# Fitting an antibody to a charged surface with nonpolar patches

How does an antibody grip a surface where charged side chains, which favor water, sit among nonpolar ones, which favor burial? That is the problem posed by this site, made of helices and loops, on a DUF1772 domain-containing protein from Pleosporales. All structures and effects on binding here are computed, and none has been tested experimentally.

Target: MPPLTTHAPPKLLAKQWFQAYEFAPAYVGPMILLGASSNALLAYFTSSPSSVLARGLYVVAAGAMASVVPYTMLYMEPGVNGAGKCKVQGLLREDGFLLKVKGKGKVTEWDSASEEARRWAETVDMKVIVQTWARTNAWRYVISGVAMVVSAAATVLV

Starting antibody Fv: VH: EVQLVESGPGLVKPSETLSLTCTVSRFSPSVKIVTWIRQPPGKGLEWIGGINREGDAQYSSWAKSRVTISVDTSKNQFSLKLSSVTAADTAVYYCARVRASKRSGRYLIDLWGQGTLVTVSS VL: DIQMTQSPSSLSASVGDRVTITCQSIKSIDPDGLGWYQQKPGKAPKLLIYEASTLHSGVPSRFSGSGSGTDFTLTISSLQPEDFATYYCAGEDQYYLLFTFGQGTKVEIK

This is the structural model for those sequences.
């Protein structure tokens, strides 16, 4: 994301961020599914009484991967993602841009911002929102990395 | 010069779908967003939703579950469908142009159609 | 959602009177998103004022708007026969396509 924030005009940056936001589920979703299911299966097949610690570590790794869902839905969506959508809509209004509705009544509705996120979007430039999104998005991969380390540790103990 | 004209059946039976069309006069690239507003007889104005020429729509909170707004750019037509109607949906329906102010970018509704009465009755 | 309350709901006035209509929102709103619309019986509404105080083209100078925060006013400095109508305020969301109309104020001949 650094190249996106260097010299991009605010409207261009808004369009670029929204494209990245819309595309992110295409790789975040599979990552969660593979990580959580793999560790859950390893926990199932590590059911021997002599492998209780390893099984516990596999369960922890699966739980860590699954936790990315509530992190995204309960933290990112009402926060930085909500603010980003508000700012994108605000910057592109005069061009006739309207955010695409992603399924009526779905968790990821077009207006997901908390009141605090709406106010924050009002007071900061799109650049700040993109930088914050990059940091919070990267945390999802940090969680995944920790889960992989935990899974590897469990595997060594077996 | 730019005109919007609503058309559709004036009578719709309960539980059916109300369907209206807004036709924009020729040479109207300035019409980027069209909105729908309704007014029950003797009552105030109620905003329904709007759509841009790319087909991206946004709705009032009550409309999300029952309303679909669409566009056919080749015909300069904007459509409203309201499902599962009741007598409470009897109203004059307006289509209108949304414009963004050059100074603030804020929306305003500067051009209204004449309106069409739709009655929901057995 | 923005919620708007107008007062009074109706009023009677004579030609030449100064008329003031108020619009009140639950939350503080930016004046840039506040508009006023006029509707005569049997006709579509017409835009009068946008951005709280800016007259739309063709609107007589006897109309004015003001306000900030939660309280906004439409004033007609000298009421004319063609001004007997229902007036609506509307709040517009600063981000999304979303309008909320007040319930209206009917101005009648005394």

Numbering is sequential along each chain. Antibody residues are marked heavy-chain or light-chain, and all others belong to the target. Each variant is built on, and compared with, the running best.

## 1. Heavy-chain G50R

Q: Heavy-chain Gly50, in CDR-H2, only grazes target Leu98. What does arginine do here?

A: Predicted binding is greatly reduced. The arginine hydrogen-bonds to the Gly96 backbone, but the antibody shifts, and heavy-chain Ile33, Asn52 and Asp56 all lose Leu98. There is probably too little room for a long side chain.

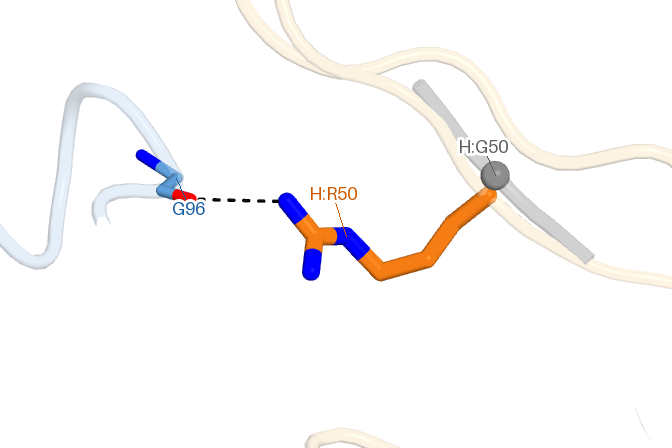
Heavy-chain G50R near Gly96, with the designs superimposed; in close-ups, old side chains are gray, new ones orange and target residues blue. Dashes in these pictures mark polar contacts in a single prediction; the text follows the consensus of the predictions, so the two can differ.

## 2. Light-chain Y96F

Q: Light-chain Tyr96, in CDR-L3, rests against target Cys86, Gln89, Leu99, Trp110 and Asp111. What happens without its hydroxyl?

A: The variant is more likely to bind, by the model, and becomes the running best. Phenylalanine keeps those contacts and adds a backbone hydrogen bond to Arg93. The hydroxyl may have been costly to bury without a partner.

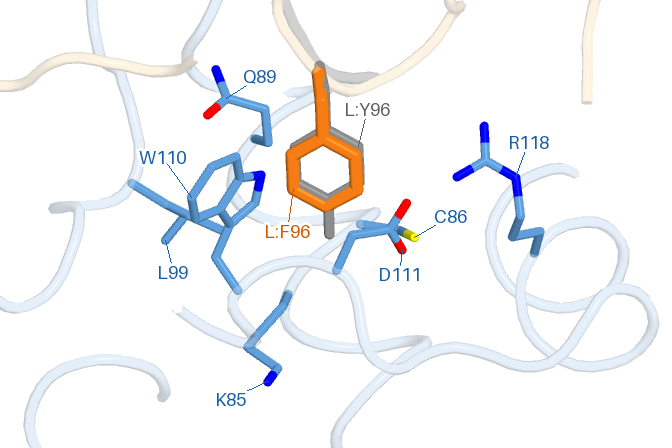
Light-chain Y96F with Cys86, Gln89, Leu99, Trp110 and Asp111.

## 3. Heavy-chain Q58L

Q: Heavy-chain Gln58, in CDR-H2, hydrogen-bonds to target Gln89 and the Leu99 backbone while touching Leu98 and Trp110. How does leucine compare?

A: Predicted binding is reduced. Leucine contacts Leu98, Val101 and Val107 but cannot make either hydrogen bond, and the extra nonpolar contact apparently fails to compensate.

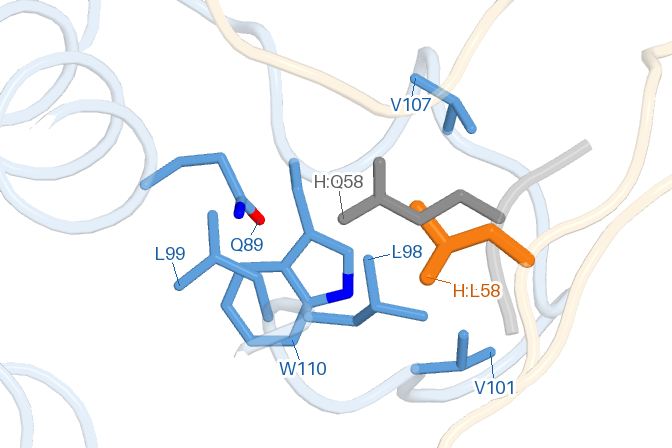
Heavy-chain Q58L with Gln89, Leu98, Leu99, Val101, Val107 and Trp110.

## 4. Light-chain F96D

Q: Light-chain Phe96 lies among target Cys86, Gln89, Leu99, Trp110 and Asp111. What follows from a small acid here?

A: By the model, this variant is far less likely to bind. The antibody repositions, leaving the aspartate touching only Lys100, and heavy-chain Gln58 loses Gln89 and Trp110. Removing the ring and bringing negative charge toward Asp111 probably both hurt.

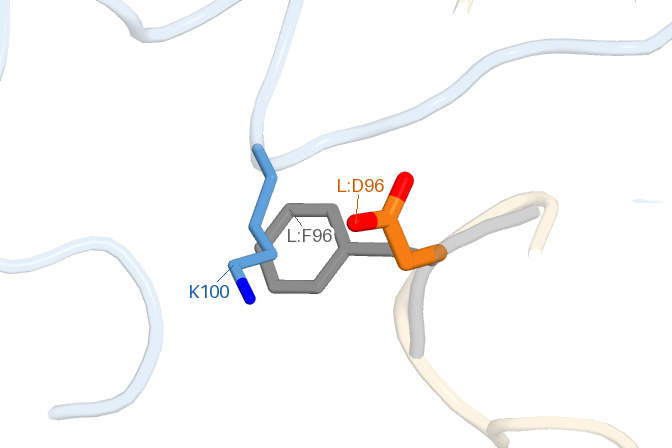
Light-chain F96D near Lys100, with the designs superimposed.

## 5. Heavy-chain G50N

Q: Heavy-chain Gly50 just brushes target Leu98. How does asparagine, shorter than arginine and neutral, fare?

A: Predicted binding is sharply reduced, and no reliable bound arrangement emerges. Taken with arginine, this suggests a shortage of space more than a problem of charge.

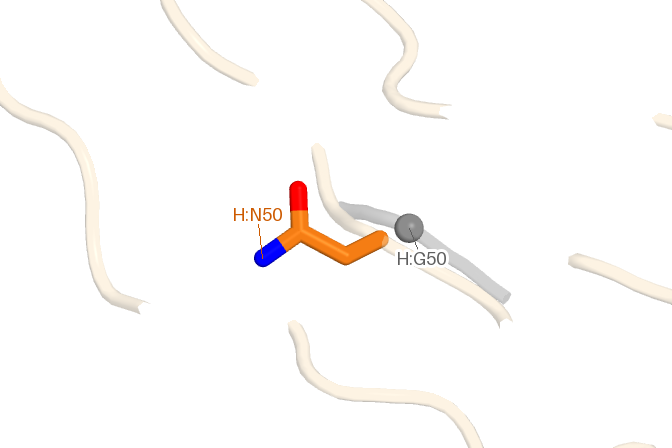
Heavy-chain G50N overlaid on the earlier design, with no target residue close enough to draw.

## 6. Heavy-chain N52L

Q: Heavy-chain Asn52, in CDR-H2, touches target Leu98 and hydrogen-bonds to the Gly96 backbone. What does a nonpolar replacement do?

A: The variant is much less likely to bind, by the model. Leucine contacts Gly96 and Leu98 without the hydrogen bond. Heavy-chain Tyr107 gains Leu98, but heavy-chain Ile33, Asp56 and Gln58 lose it, so leucine's bulk may disturb the surrounding fit.

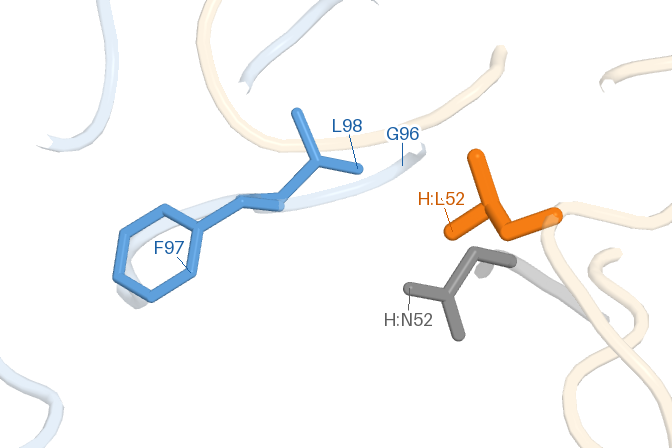
Heavy-chain N52L with Gly96, Phe97 and Leu98.

## 7. Heavy-chain Q58N, light-chain Q94D and F96Y

Q: Heavy-chain Gln58 bonds to target Gln89 and Leu99, light-chain Gln94 skims Arg93, Arg118 and Glu122, and light-chain Phe96 meets Cys86 and Trp110. What comes of shortening the first, acidifying the second and restoring the third's hydroxyl?

A: Predicted binding is heavily reduced, with no dependable placement of the antibody. Asparagine may fall short of its partners, and aspartate may repel Glu122, but the three effects cannot be separated.

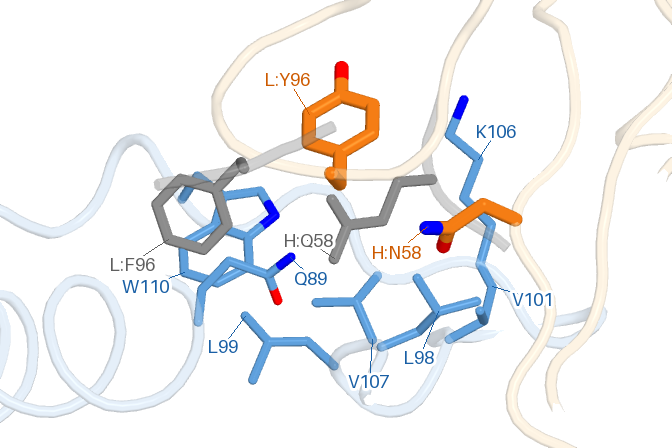
Light-chain F96Y and heavy-chain Q58N with Gln89, Leu98, Leu99 and Trp110.

## 8. Heavy-chain Y59F

Q: Heavy-chain Tyr59, in CDR-H2, leans on target Val101 in the running best. Does its hydroxyl matter?

A: Predicted binding is essentially unchanged, so the tyrosine stays. Phenylalanine makes only glancing contact with Trp110, suggesting that neither the hydroxyl nor the Val101 contact contributes much.

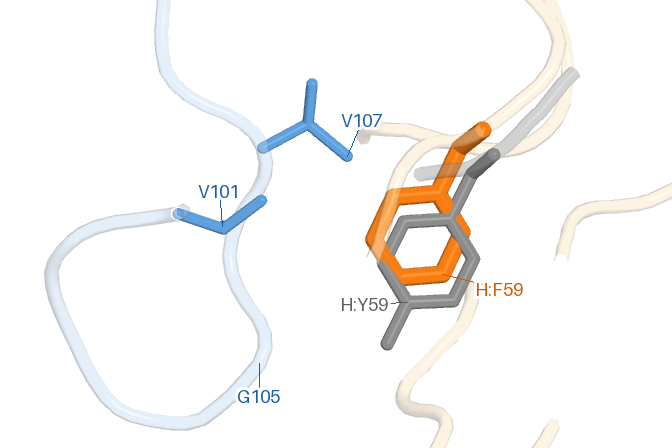
Heavy-chain Y59F with Val101, Gly105 and Val107.

## 9. Heavy-chain I33L, D56N and Y59H

Q: Heavy-chain Ile33, in CDR-H1, touches target Gly96 and Leu98. In CDR-H2, heavy-chain Asp56 touches Leu98 and Lys100, and heavy-chain Tyr59 touches Val101. What do these three substitutions do together?

A: The variant is about as likely to bind, by the model, and is not kept. Leucine and asparagine preserve the old contacts, asparagine adds a hydrogen bond to the Leu98 backbone, and histidine grazes Trp110. Each may be tolerated, or their effects may cancel.

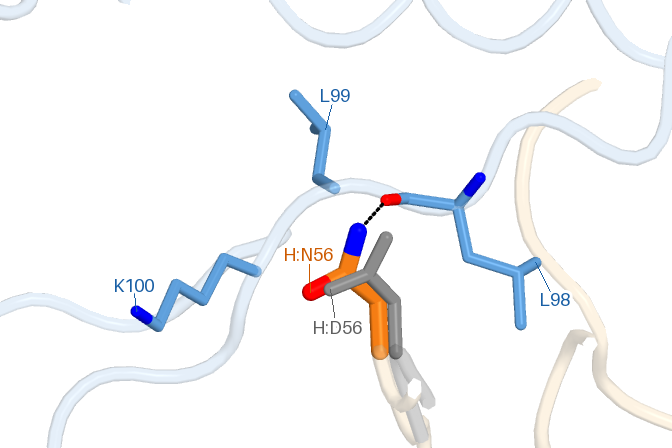
Heavy-chain D56N with Leu98, Leu99 and Lys100.

## 10. Heavy-chain G50Y and G105S, light-chain F96Y

Q: Heavy-chain Gly50 sits beside target Leu98, heavy-chain Gly105 in CDR-H3 bonds through its backbone to Arg93, and light-chain Phe96 meets Cys86 and Trp110. What if all three grow?

A: Predicted binding is greatly reduced, and the model finds no convincing complex. Crowding at heavy-chain position 50 would fit the earlier variants, though no substitution is isolated here.

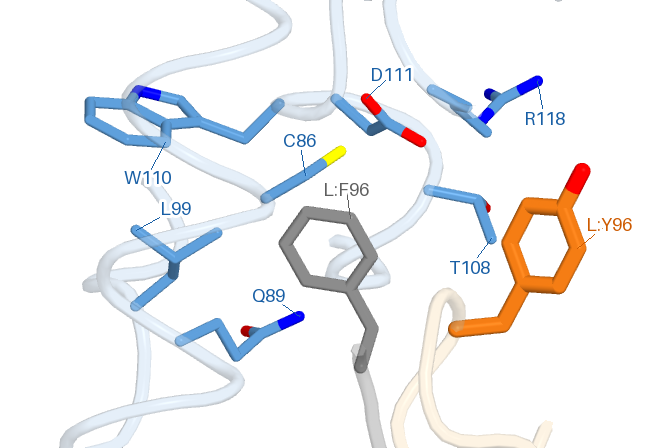
Light-chain F96Y with Cys86, Gln89, Leu99, Trp110 and Asp111.

## 11. Heavy-chain Y59E and Y107F, light-chain E92M

Q: Heavy-chain Tyr59 touches target Val101. Heavy-chain Tyr107, in CDR-H3, lies against Arg93 and hydrogen-bonds to its backbone, while light-chain Glu92, in CDR-L3, forms a salt bridge with that arginine. What results from adding one acid and removing a hydroxyl and another acid?

A: Predicted binding is improved, making this the running best. The new glutamate pairs with Lys100 despite nearby Glu109, phenylalanine contacts Arg93 and Leu98, and methionine finds no stable partner. Heavy-chain Asp56 also gains a salt bridge to Lys102. These gains may outweigh several lost bonds to Arg93, but the credit belongs to the set.

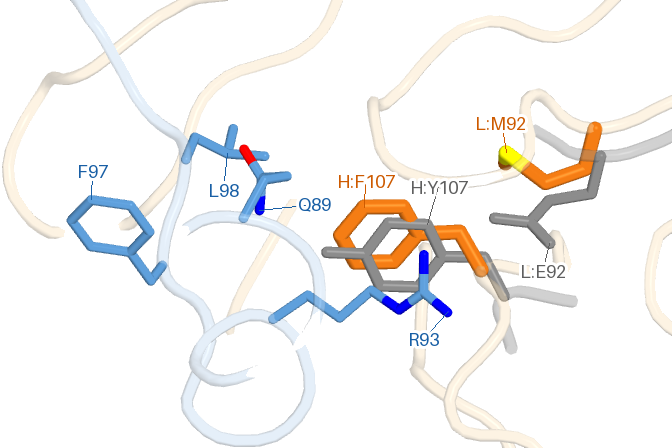
Heavy-chain Y107F and light-chain E92M with Gln89, Arg93, Phe97 and Leu98.

## 12. Light-chain Y95W

Q: Light-chain Tyr95, in CDR-L3, contacts target Cys86 and Arg118, hydrogen-bonds to the backbones of Arg118 and Glu122, and binds Arg93 through its own backbone. What does a larger ring do?

A: Predicted binding is about unchanged, and the tyrosine remains. Tryptophan keeps Cys86 and the Arg93 bond and spreads over Lys87, Gly90, Ala121 and Glu122. Broader packing seems to balance the two lost hydrogen bonds.

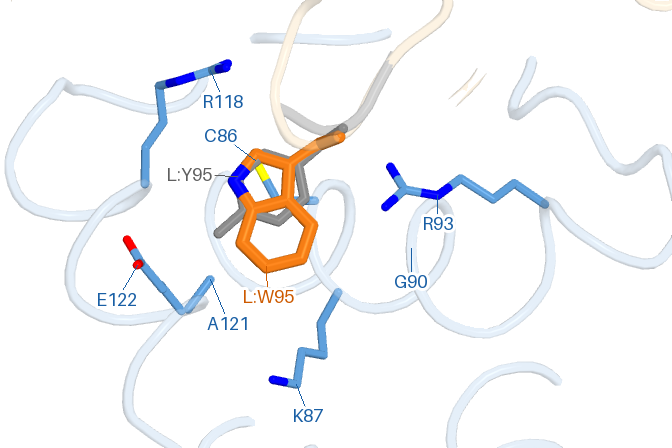
Light-chain Y95W with Cys86, Lys87, Gly90, Arg93, Arg118, Ala121 and Glu122.

## 13. Heavy-chain N52S

Q: Heavy-chain Asn52 bonds to the target's Gly96 backbone and touches Leu98. How does the smaller serine compare?

A: By the model, the variant is more likely to bind, and it becomes the running best. Serine keeps Leu98 but drops the hydrogen bond, and light-chain Lys27 loses a salt bridge to Glu115. The contacts do not explain the gain, though the contrast with leucine suggests that a small polar residue fits better.

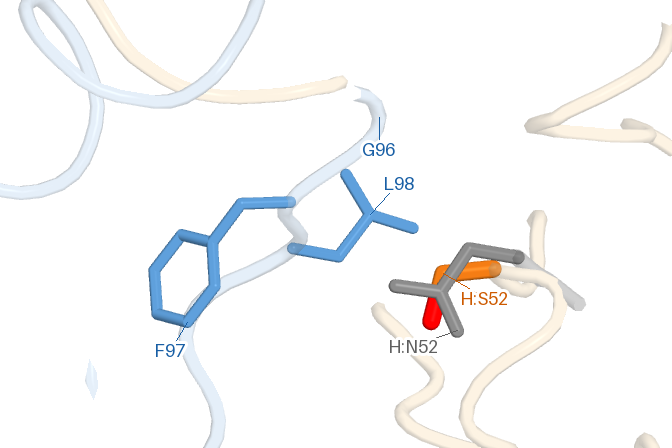
Heavy-chain N52S with Gly96, Phe97 and Leu98.

## 14. Heavy-chain Q58F

Q: Heavy-chain Gln58 bonds to target Gln89 and Leu99, beside Leu98 and Trp110. What does an aromatic ring do there?

A: Predicted binding is severely reduced, leaving no trustworthy arrangement to inspect. Like leucine, phenylalanine cannot supply the hydrogen bonds, and its bulk probably adds crowding.

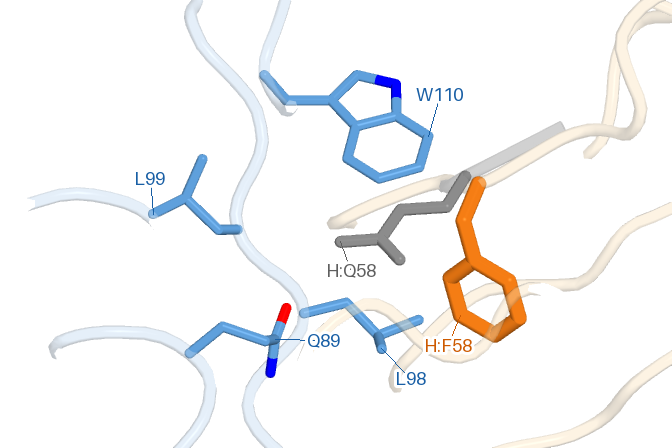
Heavy-chain Q58F overlaid on the earlier design, with Gln89, Leu98, Leu99 and Trp110.

## 15. Heavy-chain I33Y

Q: Heavy-chain Ile33 rests on target Gly96 and Leu98. What happens with the longer tyrosine?

A: This variant is less likely to bind, by the model. Tyrosine keeps both contacts and hydrogen-bonds to the Arg93 and Phe97 backbones, but heavy-chain Phe107 loses Leu98. The ring may crowd that neighbor, although the contacts alone leave the decline unexplained.

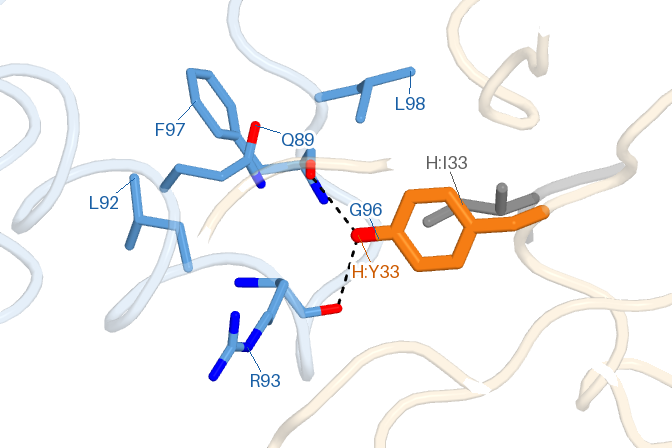
Heavy-chain I33Y with Arg93, Gly96, Phe97 and Leu98.

## What the target wants

The best design comes from variant 13 and carries heavy-chain N52S, Y59E and Y107F with light-chain E92M and Y96F. Its interface is modeled with confidence, and predicted binding is greatly improved over the start.

Final antibody: VH: EVQLVESGPGLVKPSETLSLTCTVSRFSPSVKIVTWIRQPPGKGLEWIGGISREGDAQESSWAKSRVTISVDTSKNQFSLKLSSVTAADTAVYYCARVRASKRSGRFLIDLWGQGTLVTVSS VL: DIQMTQSPSSLSASVGDRVTITCQSIKSIDPDGLGWYQQKPGKAPKLLIYEASTLHSGVPSRFSGSGSGTDFTLTISSLQPEDFATYYCAGMDQYFLLFTFGQGTKVEIK

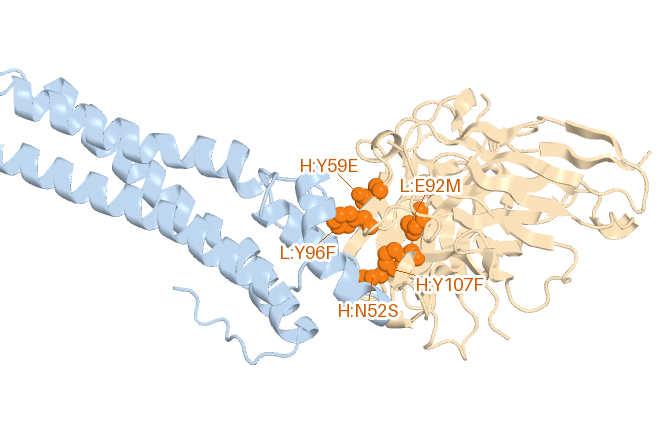
The final complex, with the target pale blue, the antibody pale orange and substituted side chains as orange spheres.

The predictions favor a close fit around target Leu98: glycine at heavy-chain 50, small polar serine at heavy-chain 52, an aliphatic residue at heavy-chain 33, and glutamine at heavy-chain 58 to bond with Gln89 and Leu99. They favor phenylalanine at light-chain 96 against Cys86 and Trp110, and accept tyrosine or tryptophan at light-chain 95.

Target Arg93 is held by backbone hydrogen bonds from heavy-chain Gly105 and light-chain Gln94 and Tyr95, with heavy-chain Phe107 alongside. Acids at heavy-chain 56 and 59 pair with Lys102 and Lys100, although their individual value is untested.

The predictions disfavor added bulk around Leu98, nonpolar residues at heavy-chain 58 and an acid at light-chain 96. On this surface, modeled binding seems to depend more on fit than on extra hydrogen bonds.